# Pairing a strand and covering a helix: a minibinder for a NadR/Ttd14 AAA domain

An exposed strand edge needs hydrogen-bond partners, while the oily face of a helix needs shelter from water. The site studied here, on a NadR/Ttd14 AAA domain-containing protein from Bacteroidota, presents both side by side, with charged groups nearby. All structures and outcomes below come from computational prediction, and real binding may differ.

Target sequence: MECLLIGGAQSVGKSETIYRLAQRLIRAGFGIIAGTLPIPFSDFRVVLEGSNKYGKKIKIIINSPTDTDIIINDFKVFFDSNGGSYDILISSVRDDDFWPRPQFFSIMNISTPKDFILEIPLGKITRRGLNFPVALAWYQQQNDFLIDHTLSNTPFDI

Starting binder: RRRRYARVFYFVTKKSDDEYRFHFLFIYYEDDDNGVSEFIVEQEIRVYNARKLSPSFFSFFFFS

In silico complex, binder last:
């Protein structure tokens, strides 16, 4: 399974980044076959189905919350209930130093070499006191472009 | 009157045949009535099982 993981500390915009990605995939023609994309923005799980850039029909499972083992187990229930087999997994993950991170990989049975794992840990602002909404929007746009670049390449092929 | 610009720098570290780190530095600069303000964001891409990556993945485009 091809895994895109959005990492980083609490409150760096992991769920918002995943929400914007799901919106872009739906606008590009992927259909929702399980779960929902909530309006307004909140945490969610969804299964999308559509064609990759080679015309192959693919399933994408998307999860936004992973703050606790309970939340990860709820994602596992959703994963199993909607077929248990997907081409692409997109989810948040906690930072390296947080205890739920190893449990995400264990509960979801995600490991190398059987799976491909690509993680984008969202960065912290290294200068405290810069509070420019425009600058933050620019940074979020760069992350969205990096994610789309990533997904357009092998092995994701969207 | 006011100037701002943003720049992205990156480099790649190969940890093994299967593992890469891409290191990004995002710099935002603004010069306004309150003086010069600057913020820096460090970010990675971590790849495990990198043998599945196509060579085109290593060709990033900077966005402005």
């Amino acid at each position: 399974m091809e895994c895109l993981l959005i990492g980083g500390a609490q409150s760096v915009g992991k769920s918002e980044t995943i929400y914007r990605l799901a919106q872009r995939l739906i606008r590009a023609g992927f259909g929702i076959i399980a779960g929902t994309l909530p309006i307004p923005f909140s945490d969610f799980r969804v299964v999308l189905e559509g064609s990759n850039k080679y015309g192959k029909k693919i399933k994408i499972i998307i999860n936004s919350p992973t703050d606790t083992d309970i939340i990860i187990n709820d994602f596992k229930v959703f994963f199993d209930s909607n077929g248990g087999s997907y081409d692409i997994l997109i989810s948040s993950v906690r930072d390296d130093d947080f205890w739920p991170r190893p449990q995400f990989f264990s509960i979801m049975n995600i490991s190398t070499p059987k799976d491909f794992i690509l993680e984008i840990p969202l960065g912290k602002i290294t200068r405290r006191g810069l509070n420019f909404p425009v600058a933050l929007a620019w940074y979020q746009q760069q992350n969205d472009f990096l994610i789309d670049h990533t997904l357009s390449n092998t092995p994701f092929d969207i | 009157r006011r100037r701002r610009y943003a720049r992205v720098f990156y480099f790649v570290t190969k940890k093994s045949d299967d593992e890469y780190r891409f290191h990004f530095l995002f710099i935002y600069y603004e010069d306004d009535d309150n003086g010069v303000s600057e913020f820096i964001v460090e970010q990675e891409i971590r790849v495990y099982n990198a043998r599945k990556l196509s060579p085109s993945f290593f060709s990033f485009f900077f966005f402005s």

The binder has 64 residues, so higher numbers belong to the target, as does E2. Its third strand pairs with the target's strand at I117 and E119, while its sheet and tail cover the helix bearing W138 and L146. Each candidate is built on the best design so far and compared with it, and swaps carry forward only when the candidate ranks better.

## The strand edge and the helix face

The first candidate, I27V with E44D, is predicted to be neutral. Binder position 27 only grazes the target's W138 with either side chain, and the shorter acid at 44 still rests against P121. Both swaps preserve the chemistry and the contacts.

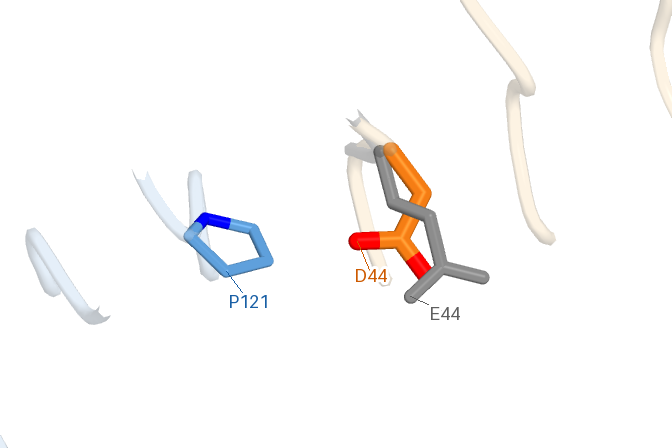
E44D beside the target's P121, with the old side chain in gray, the new one in orange and target residues in blue. Throughout, dashed lines are the polar contacts of just the one model drawn; the text counts only contacts that most of the models share.

A50G with F57Q ranks worse. Loop position 50 has no lasting target contact either way. F57, in the binder's short helix, lies against L118, T150 and N153. Glutamine stays on N153 and hydrogen-bonds to the T154 backbone, but leaves L118 and T150. A polar amide is probably a poor substitute for the ring, though glycine may also loosen the loop.

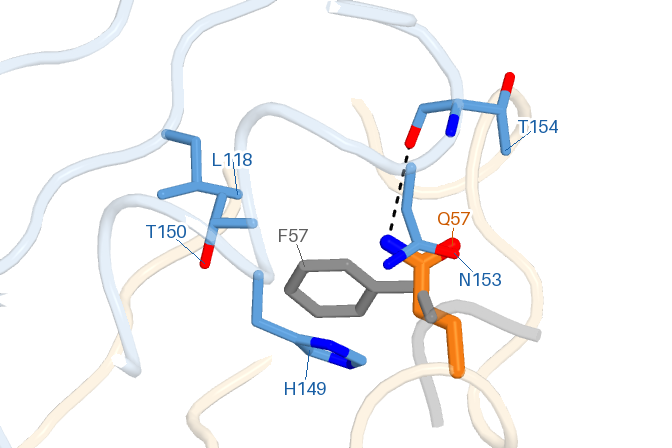
F57Q with the target's L118, H149, T150, N153 and T154.

Q43F with S54E scores far below the best design so far. Q43, on the third strand, hydrogen-bonds to the target's Y139 and N143. Phenylalanine touches both but can form neither bond, and the binder's A6, V8 and F24 lose their helix contacts. With loop position 54 only skimming the target, the likelier cause is a bulky ring where polar partners are needed.

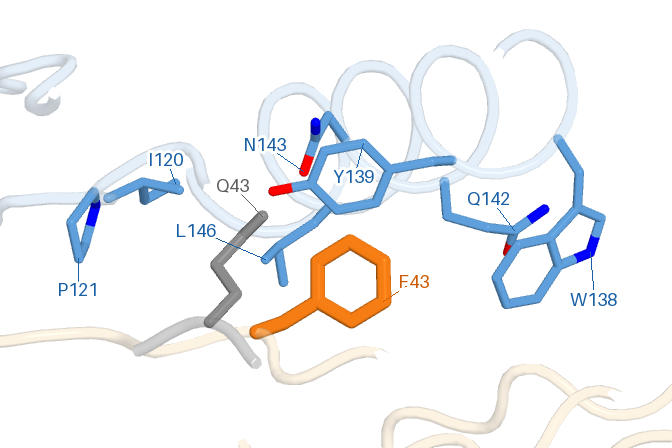
Q43F among the target's Y139, Q142 and N143.

## The loop over the target's F116

The pair R7K and K52I ranks far worse. Position 7, on the first strand, hardly reaches W138 in either form. Isoleucine at 52 keeps lysine's contacts with F116 and P155 but forfeits the salt bridge to the target's E2, and the binder's N49 and F63 also lose contacts. The missing charge may contribute, but these changes do not clearly explain so large a drop.

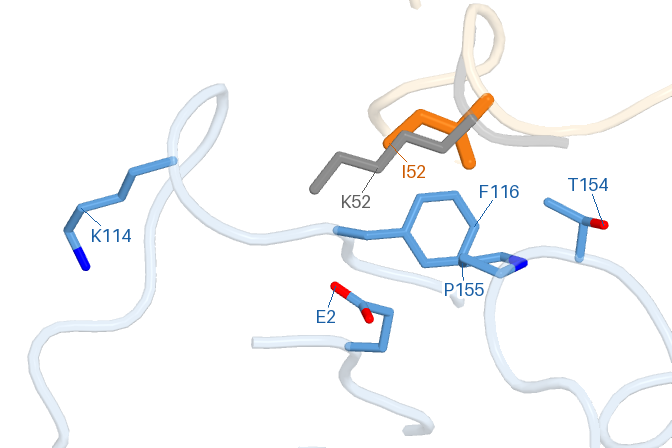
K52I near the target's E2, F116 and P155.

N49Q with F60Q underperforms in silico. The longer amide at 49 retains the hydrogen bonds to the backbone of P113 and D115. In the binder's tail, glutamine at 60 gives up phenylalanine's packing against L146 and H149, leaving a backbone hydrogen bond to H149. Lost nonpolar cover is a plausible cause.

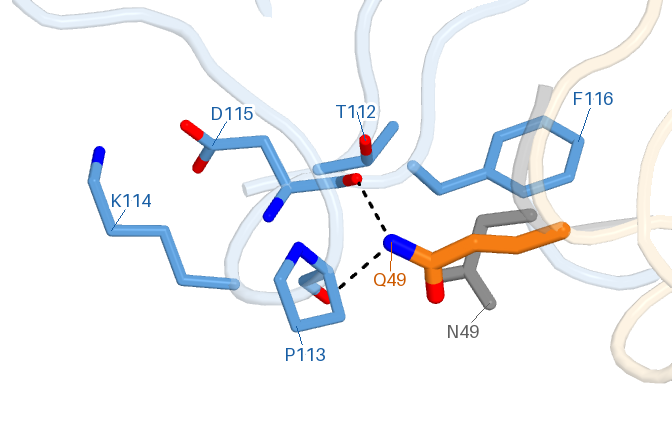
N49Q beside the target's P113, D115 and F116.

## The sheet and the tail

Y28F with E30K ranks about level. On the second strand, phenylalanine keeps tyrosine's contacts with A135 and W138 and adds V134, while lysine reaches N131, where glutamate had no stable partner. The hydroxyl at 28 appears dispensable, and the added contacts bring no evident gain.

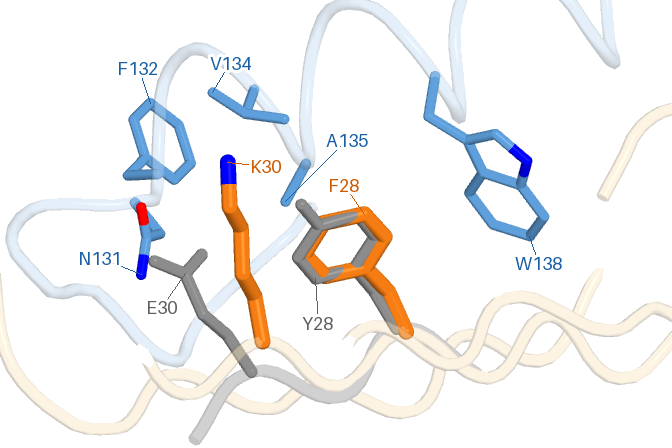
Y28F and E30K near the target's N131, V134, A135 and W138.

R46H with V47F is predicted to be deleterious. Both sit in the paired strand. Histidine keeps the backbone pairing with E119 but loses arginine's salt bridges to D96 and E119, as expected of a shorter, mostly uncharged side chain. Phenylalanine at 47 touches L118 but loses valine's contact with F116. Either change could be responsible.

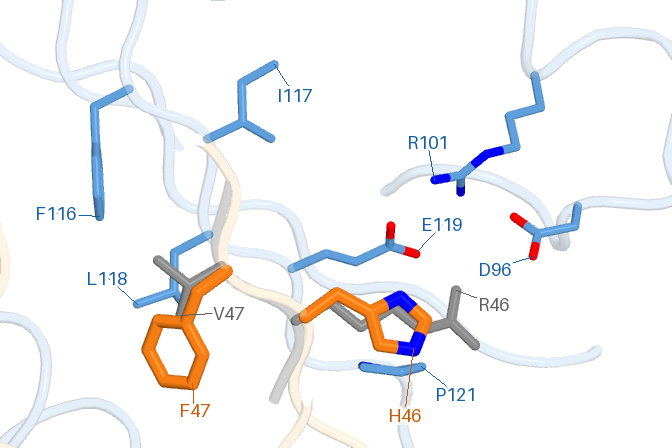
R46H and V47F with the target's D96, F116, L118 and E119.

The candidate carrying F24L and F26L ranks worse. These second-strand rings lie against the target helix. Leucine at 24 no longer reaches L146, and leucine at 26 keeps W138 and Q142 but loses Y139. Since all these side chains are nonpolar, reach and shape seem to matter here.

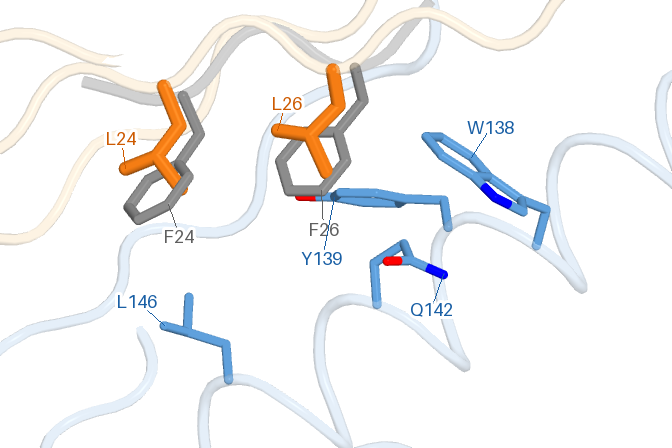
F24L and F26L facing the target's W138, Y139, Q142 and L146.

S54P with F63Y is predicted to bind worse. Proline settles against the target's T154, which serine only brushed, but tyrosine loses the tail's contact with F145. The added hydroxyl may favor solvent, or proline may constrain the loop, and the pair cannot tell us which.

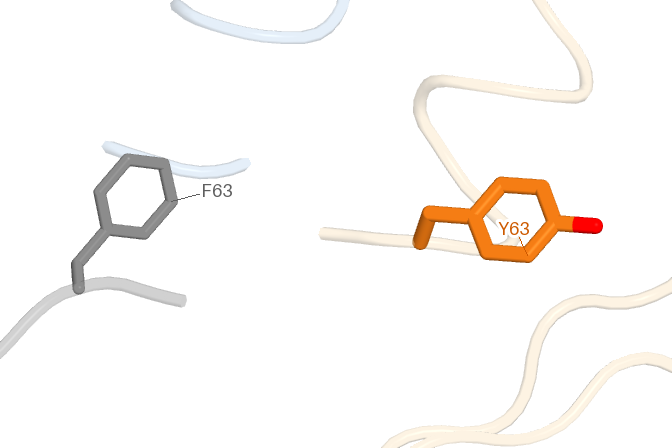
F63Y, with the old binder laid onto the new pose and no target residue close enough to draw.

I40Q with F63T also scores below the best design so far. The backbone hydrogen bonds between binder position 40 and the target's T126 disappear, and the small, polar threonine leaves F145. Isoleucine favors strand geometry, so it may help hold that backbone in place, although the tail swap could share the cost.

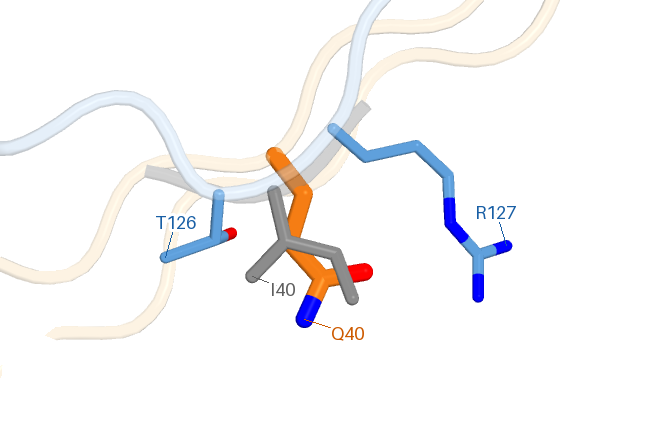
I40Q beside the target's T126 and R127.

## The third strand and its neighbors

I45M with R46K outperforms in silico and becomes the best design so far. Methionine covers the target's L118 and I120, as isoleucine did. Lysine keeps the D96 salt bridge and the backbone pairing with E119. It gives up the E119 salt bridge, but also ends arginine's close approach to the positively charged R101. Less repulsion or a more adaptable fit at 45 could explain the gain, and both swaps carry forward.

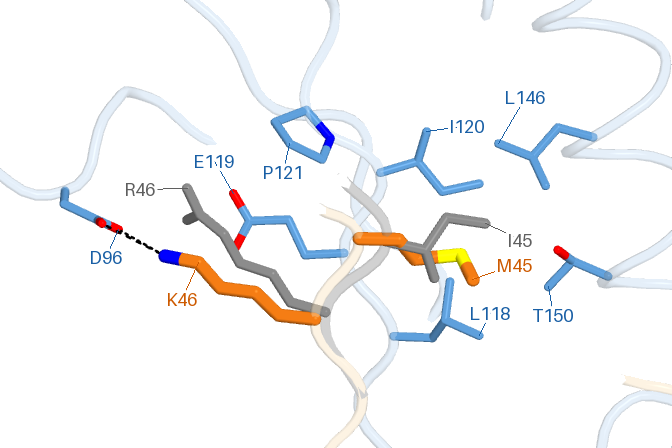
I45M and R46K with the target's D96, L118, E119 and I120.

Y28F with V41I is predicted to be neutral. Phenylalanine again adds V134 to its contacts. The larger isoleucine at 41 keeps Y139 and extends to G123 and I125. Both positions seem to tolerate a close relative without profiting from it.

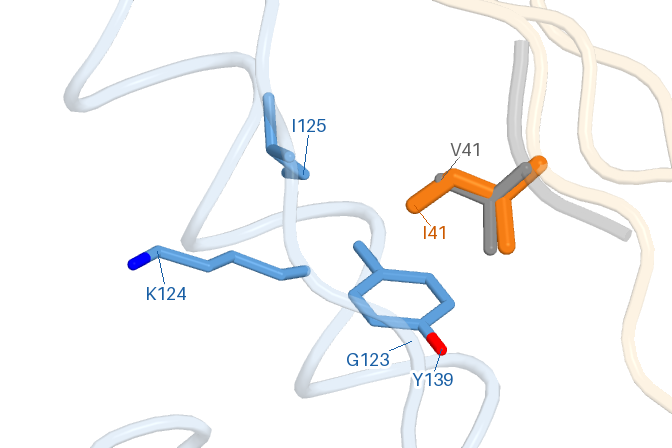
V41I near the target's G123, I125 and Y139.

F26L with M45I ranks far worse. Leucine at 26 keeps only W138, losing Y139 and Q142, and the binder's V8, F24 and F39 lose helix contacts too. Isoleucine at 45 keeps L118 but trades I120 for L146. F26L has now appeared in two poorer candidates, suggesting that its ring supports the surrounding packing, though undoing the methionine may add to the loss.

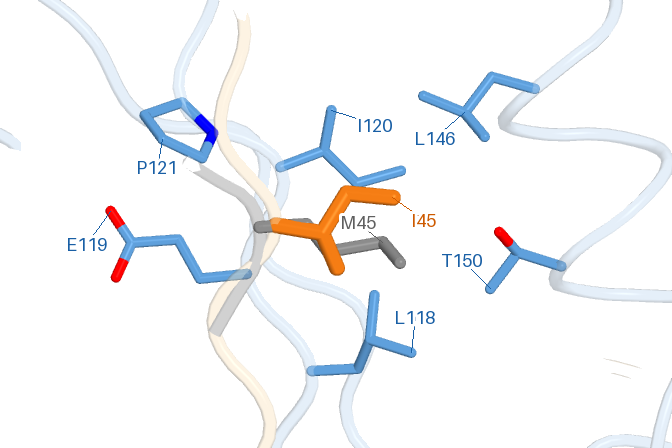
M45I among the target's L118, I120 and L146.

F39M with F63M leaves the ranking essentially unchanged. On the third strand, methionine reaches the same I125, A135, W138 and Y139 as the ring did, so nonpolar bulk may suffice. At 63 it loses F145 but retains backbone hydrogen bonds to W138 and Q142. Losing F145 is therefore not always costly.

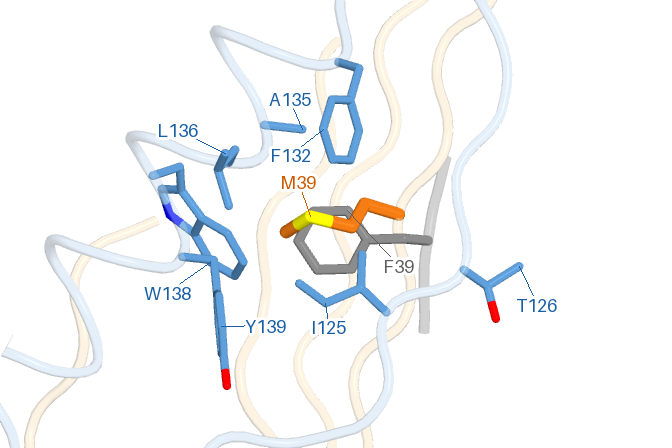
F39M with the target's I125, A135, W138 and Y139.

Y28E with E44G is predicted to be deleterious. Glutamate at 28 stays against A135 and W138 and gains a salt bridge to R127, while position 44 remains at the fringe. Placing a charge on a nonpolar surface may cost more than the bridge returns, and glycine may weaken the binder's strand.

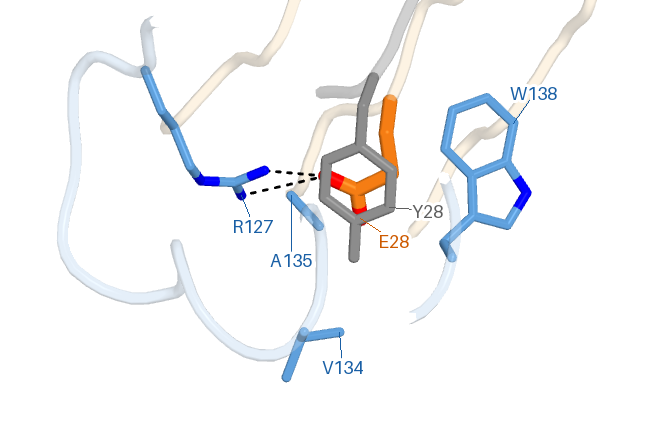
Y28E near the target's R127, A135 and W138.

## The short helix and the edges of the site

K46H with F57L underperforms in silico. Histidine again keeps the E119 backbone pairing while losing the D96 salt bridge. Leucine at 57 holds T150 and N153 but loses L118 and the backbone hydrogen bonds to H149 and N153. This fits a preference for a cation at 46 and a ring at 57, without isolating either.

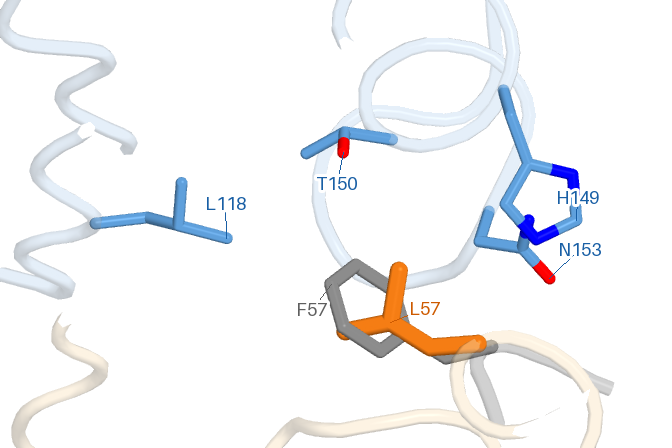
F57L with the target's L118, H149, T150 and N153.

S37F with K52V ranks about the same. On the third strand, phenylalanine exchanges serine's hydrogen bond to the N131 backbone for wider packing across N131, F132 and A135. Valine at 52 keeps F116 and P155 but loses the salt bridge to the target's E2. Either the new packing compensates, or that bridge matters less than the K52I candidate suggested.

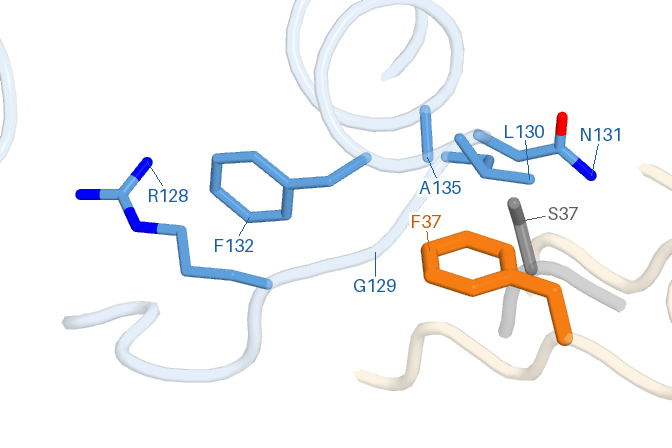
S37F beside the target's N131, F132 and A135.

K52R with F60L scores above the best design so far, and both swaps carry forward. Arginine preserves lysine's contacts and adds packing against the target's E2, its salt-bridge partner. Leucine at 60 keeps L146 and H149 and adds F145, while the binder's S54 gains a backbone hydrogen bond with T154. Each swap retains its chemical character and may fit more closely, although the binder's F57 comes off L118.

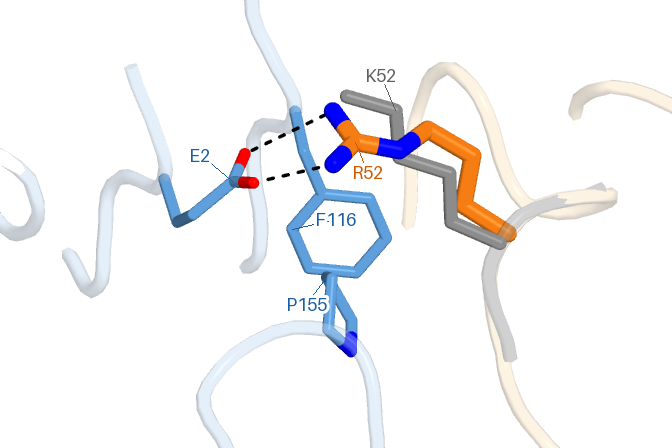
K52R with the target's E2, F116 and P155.

I27W with L53S is predicted to bind far worse. Even tryptophan at 27 scarcely meets W138. Serine at 53 still touches F116 but offers much less nonpolar surface than leucine, and the neighboring S54 loses its hydrogen bonds to N153 and T154. Leucine may brace this loop, though tryptophan could also disturb the binder's own sheet.

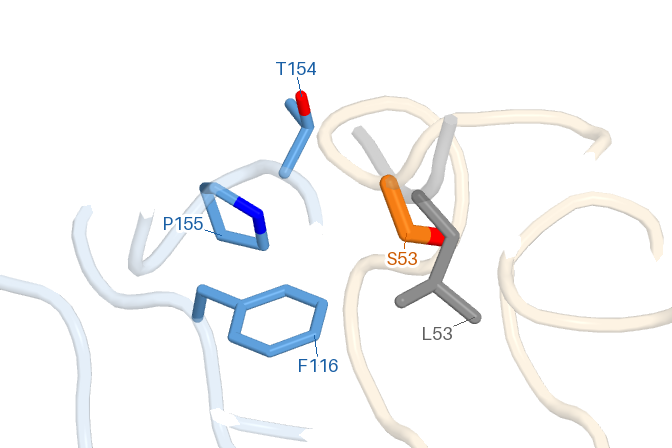
L53S near the target's F116, T154 and P155.

## What this target wants

The overall best design carries I45M, R46K, K52R and F60L. It ranks far better than the start, and its interface is predicted with confidence.

Final binder: RRRRYARVFYFVTKKSDDEYRFHFLFIYYEDDDNGVSEFIVEQEMKVYNARRLSPSFFSLFFFS

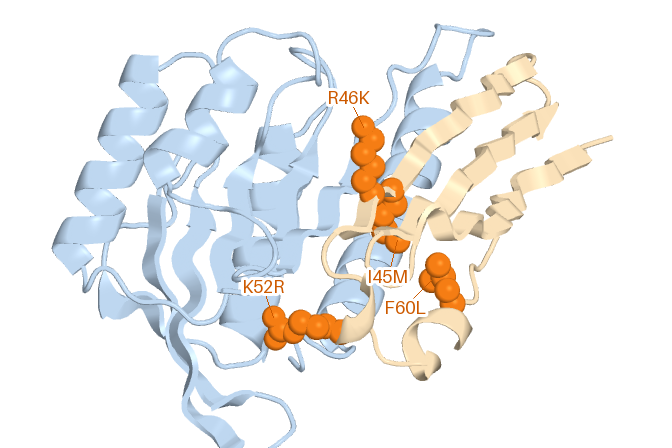
The final complex, with the target in pale blue, the binder in pale orange and side chains that differ from the start as orange spheres.

Because the swaps came in pairs, preferences at single positions remain inferences. Along the target's strand, the predictions favor backbone pairing from binder positions 46 and 48, with nonpolar M45, V47 and L53 covering I120, L118 and F116. They favor a long cation at 46 to meet D96, with lysine in the best design. Arginine suits position 52, opposite the target's E2, although a charge there may not be essential.

Across the target's helix, the predictions favor rings at binder positions 24, 26, 28 and 57, nonpolar bulk at 39 and 41, and leucine at 60. Amid this packing they favor glutamine at 43, which can hydrogen-bond to Y139 and N143, and they prefer phenylalanine or methionine at 63.

The predictions disfavor designs with smaller residues at 24 and 26, a ring at 43 or 47, histidine at 46, an acid at 28, or polar replacements at 40, 53, 57, 60 and 63. Overall, they favor closely fitted nonpolar cover, with polar groups placed where the target offers a partner.